# Mutations in a nanobody designed against dephospho-CoA kinase

The starting design was a 120-residue nanobody (VHH) directed at dephospho-CoA kinase from Aquificaceae. Nothing here was made or assayed: all structures and outcomes were computed.

Target sequence: MQYDWKKYEDKLKALREFLEKADALSPEVEAKLYLPGEEGAEKDAKVPYILLCYYTKENVCHKRKIELFEYYLQEDLKDLISKITSMAEEFAMEIEHSEYGGG

Starting nanobody, numbered sequentially rather than by an antibody scheme: EVQLVESGGGLVQPGGSLRLSCTTSTSISSFDAIGWYRQAPGKQRELVASIIVDFYPEYADSMKGRFTISRDNARNTVFLEMNNLTTEDTAVYYCNAERWLSGGGDEDYWGQGTQVTVSS

This is the structural model for those sequences.
Amino acid sequence: MQYDWKKYEDKLKALREFLEKADALSPEVEAKLYLPGEEGAEKDAKVPYILLCYYTKENVCHKRKIELFEYYLQEDLKDLISKITSMAEEFAMEIEHSEYGGG
Amino acid sequence: EVQLVESGGGLVQPGGSLRLSCTTSTSISSFDAIGWYRQAPGKQRELVASIIVDFYPEYADSMKGRFTISRDNARNTVFLEMNNLTTEDTAVYYCNAERWLSGGGDEDYWGQGTQVTVSS
Repeated sequence: MQYDWKKYEDKLKALREFLEKADALSPEVEAKLYLPGEEGAEKDAKVPYILLCYYTKENVCHKRKIELFEYYLQEDLKDLISKITSMAEEFAMEIEHSEYGGG
Repeated sequence: EVQLVESGGGLVQPGGSLRLSCTTSTSISSFDAIGWYRQAPGKQRELVASIIVDFYPEYADSMKGRFTISRDNARNTVFLEMNNLTTEDTAVYYCNAERWLSGGGDEDYWGQGTQVTVSS
């Protein structure tokens, strides 16, 4: 659902700064924030989103998009970062189980 | 070793102002969050204000507009300016600094606290 994400500009800037730190979420998962209309963002993006990227042994990046619906941006920034970290950990575990247990 | 030293607490009349200081033994930029909590007698410790990732301030709703958090990186000091104080602001105020570690497990550092008493 679209919303006026620009009213959260300061919070989004802080989130971007945090995610740009080395190993911000984990050593295995890279994350990048994209804003609608930004260079490199998906052409049809309607809300800000985070693209998670998990690298495997084959140097393949498994990707997952987290769309930042308004209720995420209404949270305190510390709580939002904690939720994103948990999502990244769950994502990594899902990929590891698929890679390890895939027959 | 991380050390946090608070100062600036004291006795003040309702409507008055105080400025708390917290000096750290390490660079403030080494923390993901640094700020202030308080604990009144018989109550749980609660957030007052925090600076996240060096620049983003967050305040508890009840403090918005009355309290201002700021920092001086050159002096490794974080400030809390408290205005229009009421007796409900009487508490021990603690400086707190956090590092958010990948893989879980945050590092938490606390000062010894400074008493603020608002008395009519």

The nanobody sat against a largely helical surface. In CDR2, I52, V53, F55 and Y56 covered target residues D10, K11, K13, A14, E17, F18 and L77, while E58 hydrogen-bonded to the target's L77 backbone beside the similarly charged D76. CDR1 residue D32 formed a salt bridge with target K21. In CDR3, E98 paired with target K78, and W100 lay against target F18, K78 and I81.

## 1. W100L

W100L was predicted to leave binding about the same. Leucine kept target K78 and I81 but lost F18. New contacts may have compensated: binder D32 met target F18, binder Y37 hydrogen-bonded to target K78, and binder S102 reached target L25.

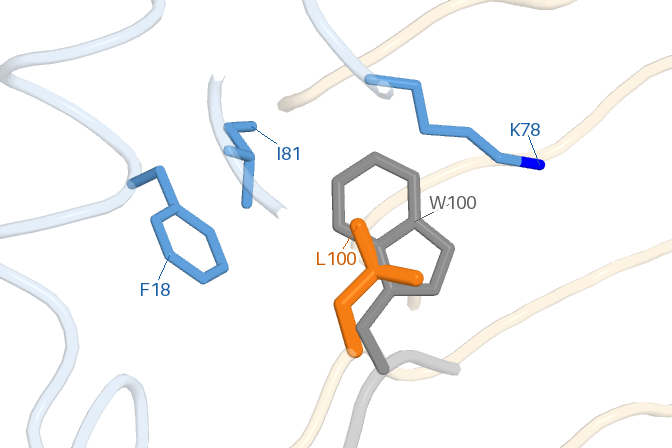
W100L beside target F18, K78 and I81, with the old side chain gray, the new one orange and target residues blue. In every panel, a dashed line is a polar contact in that particular model; a bond that most other predictions lack is treated as absent in the text.

## 2. E58R

E58R made no appreciable difference to predicted binding. Arginine replaced the like-charge pairing with a salt bridge to target D76 and touched K78, but gave up the L77 backbone hydrogen bond, plausibly an even trade.

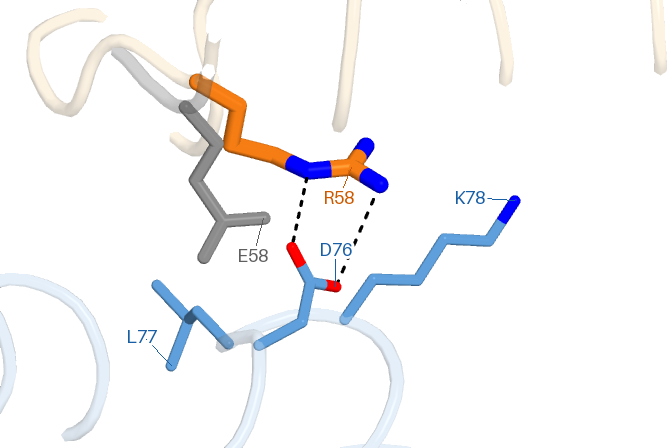
E58R with target D76, L77 and K78.

## 3. E58F

E58F was predicted to impair binding severely, and the nanobody could no longer be placed reliably. A rigid, nonpolar ring may be ill suited to the polar surroundings of target D76.

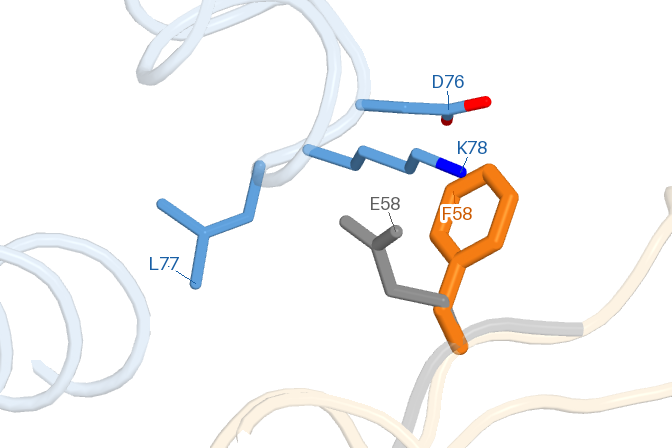
E58F overlaid on the earlier design's pose, with target D76, L77 and K78.

## 4. Y56G

With Y56G, predicted binding fell sharply and the pose became uncertain. Glycine removed the ring that had spanned target D10, K11, A14 and L77, suggesting that it was an anchor.

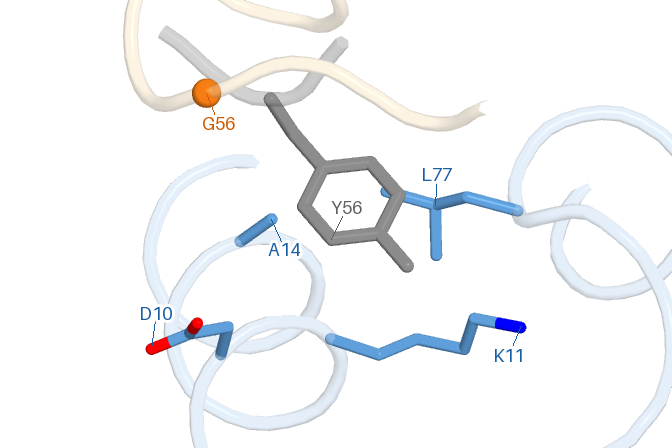
Y56G with target D10, K11, A14 and L77.

## 5. E58M

E58M was predicted to impair binding, leaving no dependable pose. Methionine is flexible but can reproduce neither glutamate's hydrogen bond to target L77 nor arginine's salt bridge to D76, so length alone seemed insufficient.

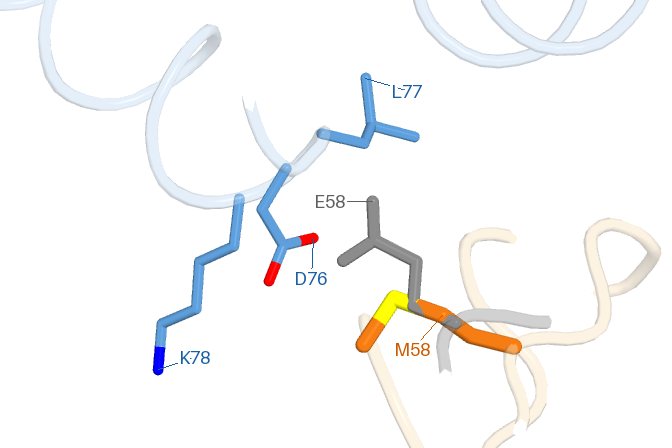
E58M with target D76, L77 and K78.

## 6. V53P

V53P caused a large predicted loss of binding, with no well-defined complex. Valine had rested on target A14 and F18; proline, which restricts the backbone and lacks an amide hydrogen, may have distorted CDR2.

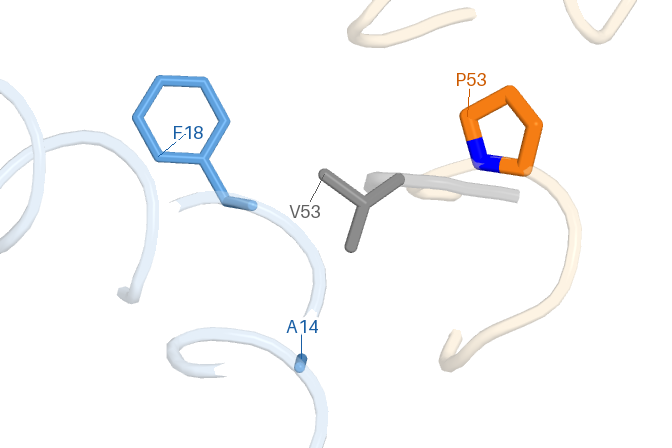
V53P overlaid on the earlier design's pose, with target A14 and F18.

## 7. Y56W

Y56W was predicted to impair binding greatly. No reliable placement emerged, so the cause was unclear, but the larger indole may not fit the space among target D10, K11, A14 and L77.

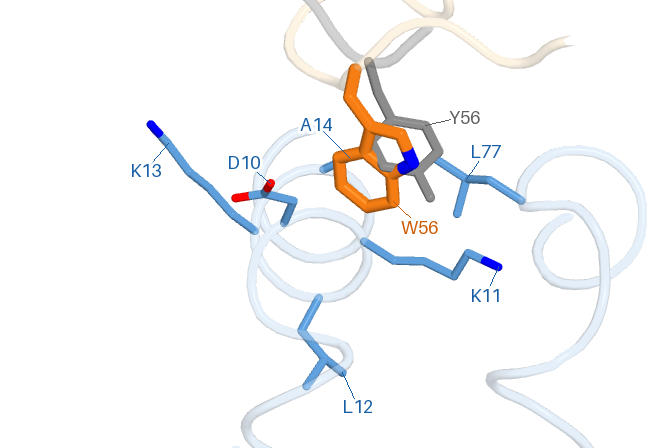
Y56W overlaid on the earlier design's pose, with target residues D10 to A14 and L77.

## 8. D32F

Predicted binding was essentially unchanged by D32F. Phenylalanine exchanged the salt bridge to target K21 for packing against F18, K78 and I81. Binder W100 left target K78 for T85 and the A24 backbone, while binder I52 met K78. Gains and losses apparently balanced.

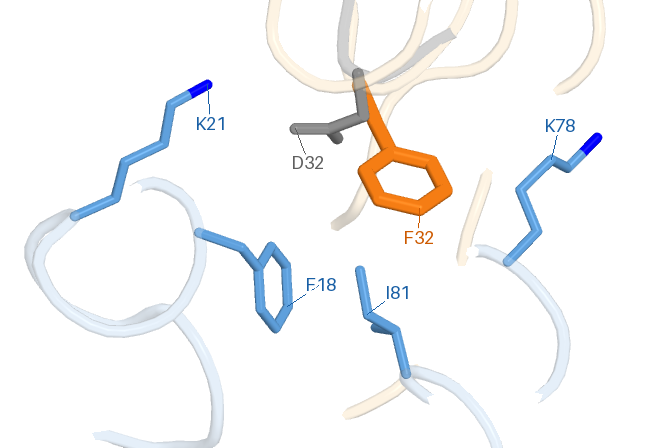
D32F with target F18, K21, K78 and I81.

## 9. G103P

G103P, in CDR3, was predicted to be neutral. Glycine had only grazed target L25 and E89, and proline made no lasting contact. Binder S102 gained hydrogen bonds to both, without net benefit.

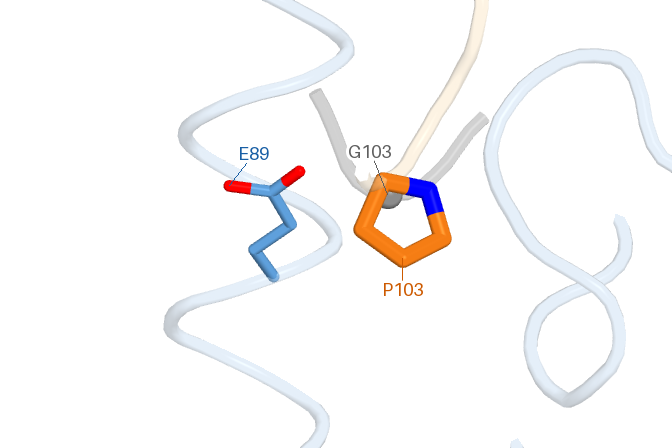
G103P with target E89.

## 10. G103H+G105R

G103H+G105R was predicted to improve binding greatly and replaced the starting design as the best design so far. H103 formed a backbone-to-backbone hydrogen bond with target L25, lay against S26 and P27, and hydrogen-bonded to E89. Binder V53 also reached target E17. R105, like the glycine before it, had no persistent partner. The contacts pointed to histidine securing CDR3 against the target loop, but neither mutation was tested alone.

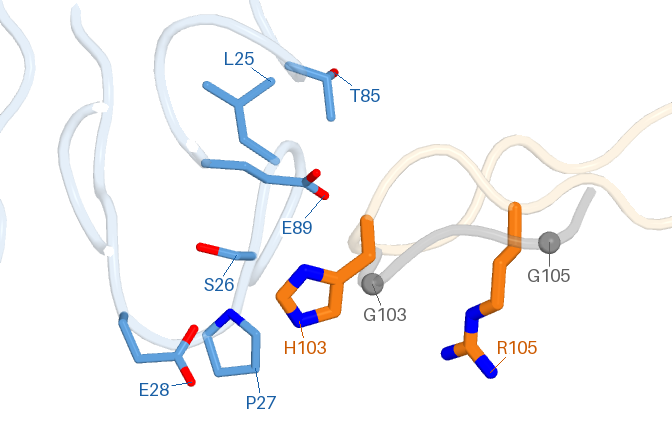
G103H+G105R with target residues L25 to E28, T85 and E89.

## 11. F55V+E58K

Relative to the new best design, F55V+E58K was predicted to impair binding. Valine retained target A14 and E17 but lost K13. Lysine formed a salt bridge with target D76 but lost the L77 hydrogen bond. Binder H103 engaged target E89 more extensively. Arginine's earlier neutrality at 58 cast suspicion on F55V, although the effects were not separated.

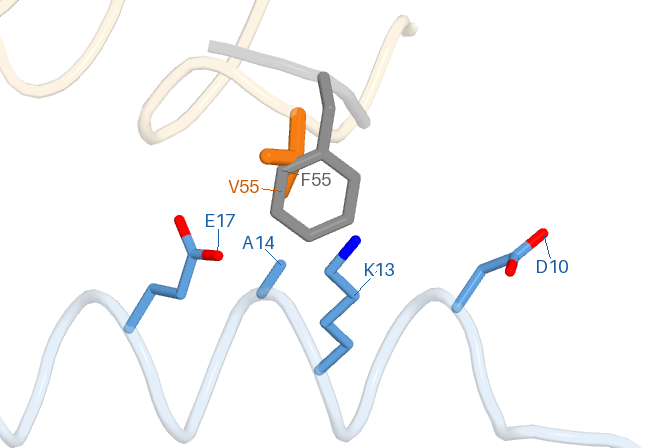
F55V with target D10, K13, A14 and E17.

## 12. D106Y

D106Y neither improved nor impaired predicted binding. In the best design so far, this CDR3 aspartate formed a salt bridge with target K78. Tyrosine leaned against that lysine instead, perhaps recovering through packing what it lost in charge pairing.

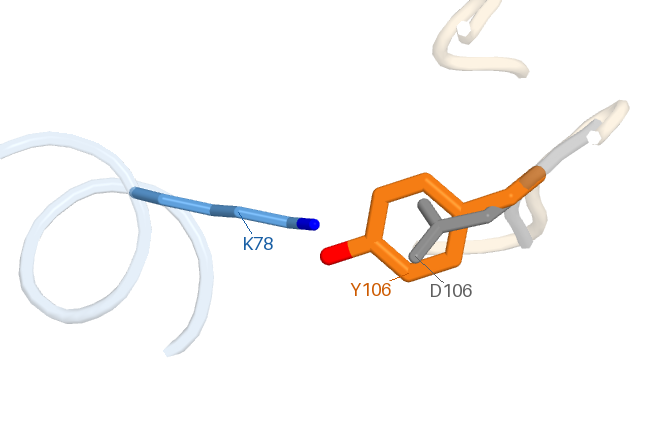
D106Y with target K78.

## 13. S102T

S102T was predicted to impair binding. Serine had hydrogen-bonded to the backbone of target D23, whereas threonine only brushed D23 to S26 and E89; binder V53 also lost target E17. The added methyl group may have kept the hydroxyl from its partner.

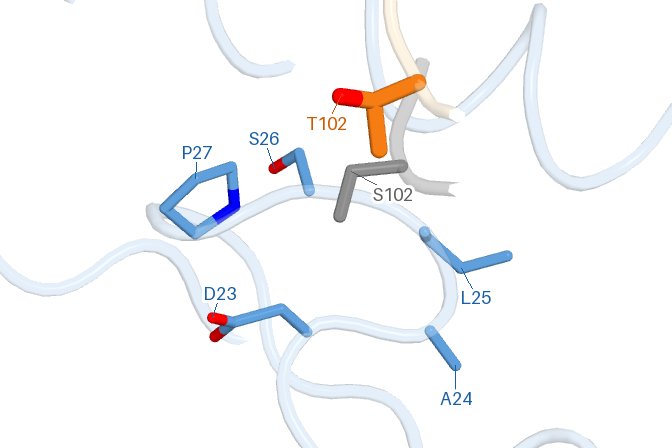
S102T with target residues D23 to P27.

## 14. Y56F+E58D

Although chemically conservative, Y56F+E58D was predicted to impair binding severely. Phenylalanine kept tyrosine's contacts with target D10, K11, A14 and L77. The shorter aspartate lost the L77 hydrogen bond while remaining near the negative charge of target D76. That suggested a cost at 58, but the missing tyrosine hydroxyl could also have mattered.

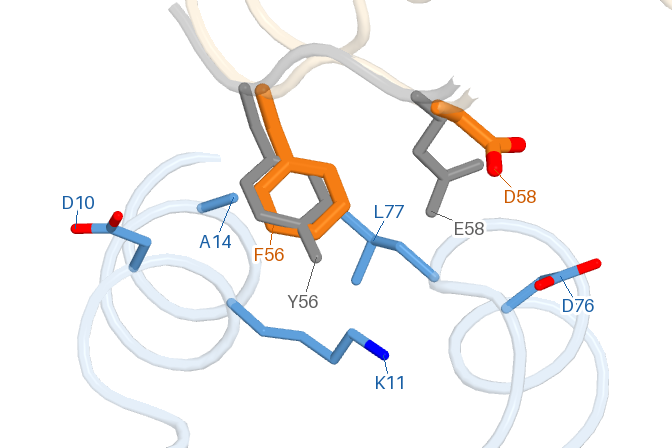
Y56F+E58D with target D10, K11, A14, D76 and L77.

## 15. W100F

Predicted binding weakened with W100F. Phenylalanine touched the same target residues, F18, K78 and I81, so the contacts did not explain the loss. Nor did size alone, since leucine had been tolerated in the starting design.

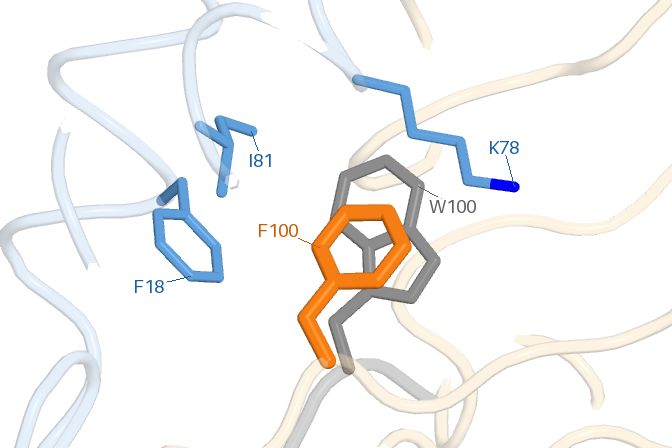
W100F with target F18, K78 and I81.

## 16. D32N

D32N was predicted to impair binding. Neutral asparagine lost the salt bridge to target K21 and only skimmed K21 and F18. Binder V53 lost target E17, though binder H103 gained a backbone hydrogen bond to target E89. Unlike phenylalanine earlier, asparagine apparently offered too little packing in exchange for the charge.

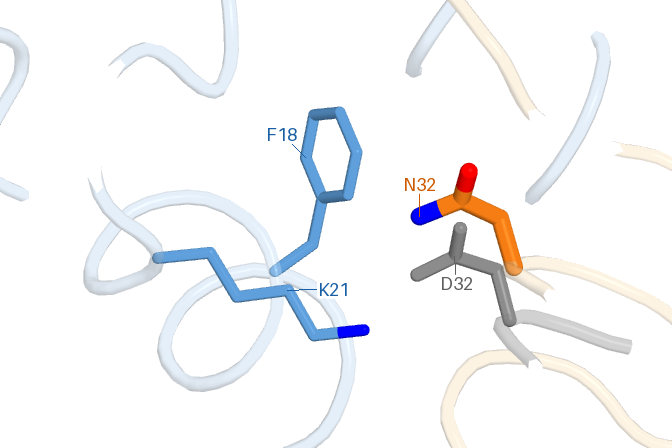
D32N with target F18 and K21.

## 17. D106E

D106E was predicted to improve binding and was carried forward. Both acids formed a salt bridge with target K78. Glutamate's extra methylene may have allowed better geometry, although the contacts showed no difference.

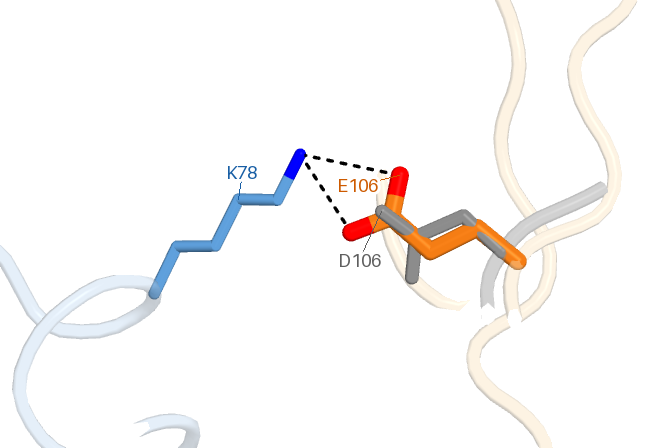
D106E with target K78.

## 18. V53Y

Added to that design, V53Y was predicted to improve binding and was kept. Tyrosine retained target A14 and F18 and also lay against E17, which valine had reached only inconsistently, so the ring probably covered the helix more fully. Binder W100 gained a backbone hydrogen bond to target K21, while binder E58 lost its packing against target L77 but kept the hydrogen bond.

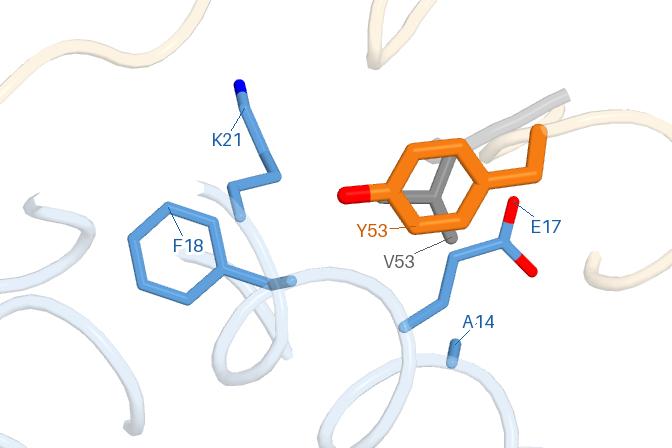
V53Y with target A14, E17, F18 and K21.

## The final design and what the target favors

The best design overall carried V53Y+G103H+G105R+D106E. It had a confidently modelled interface and was predicted to bind far better than the starting design.

Final sequence: EVQLVESGGGLVQPGGSLRLSCTTSTSISSFDAIGWYRQAPGKQRELVASIIYDFYPEYADSMKGRFTISRDNARNTVFLEMNNLTTEDTAVYYCNAERWLSHGREEDYWGQGTQVTVSS

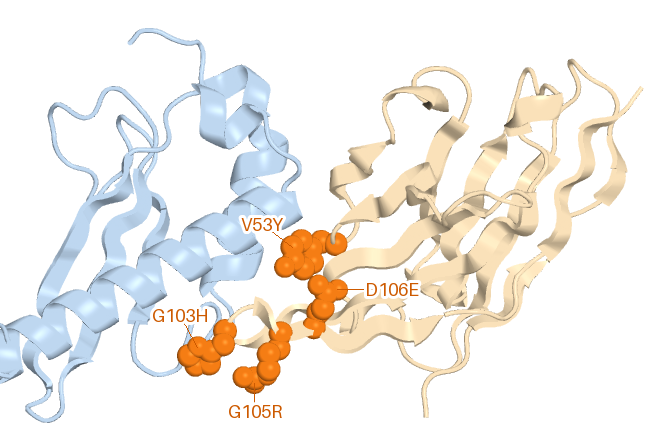
The final complex, with the target pale blue, the nanobody pale orange and side chains that differ from the start shown as orange spheres.

The predictions favored aromatic CDR2 side chains along the target helix from D10 to F18: tyrosine at 53 and 56, and probably phenylalanine at 55, with I52 against target L77. They disfavored proline at 53 and glycine or tryptophan at 56. Beside target D76 and L77, position 58 did best with glutamate or arginine and poorly with hydrophobic residues; lysine and aspartate appeared only in paired mutations that lowered predicted binding.

The target's lysines were suited by acids: binder D32 for K21, and binder E98 and E106 for K78. Aromatic rings could stand in for aspartate at 32 and 106 without gain, whereas asparagine at 32 was disfavored. Over target F18 and I81, the predictions supported tryptophan at 100 and tolerated leucine, but not phenylalanine. At the target loop from D23 to P27 and at E89, they favored hydrogen bonding from serine rather than threonine at 102, and from histidine at 103, whose benefit was seen only together with R105.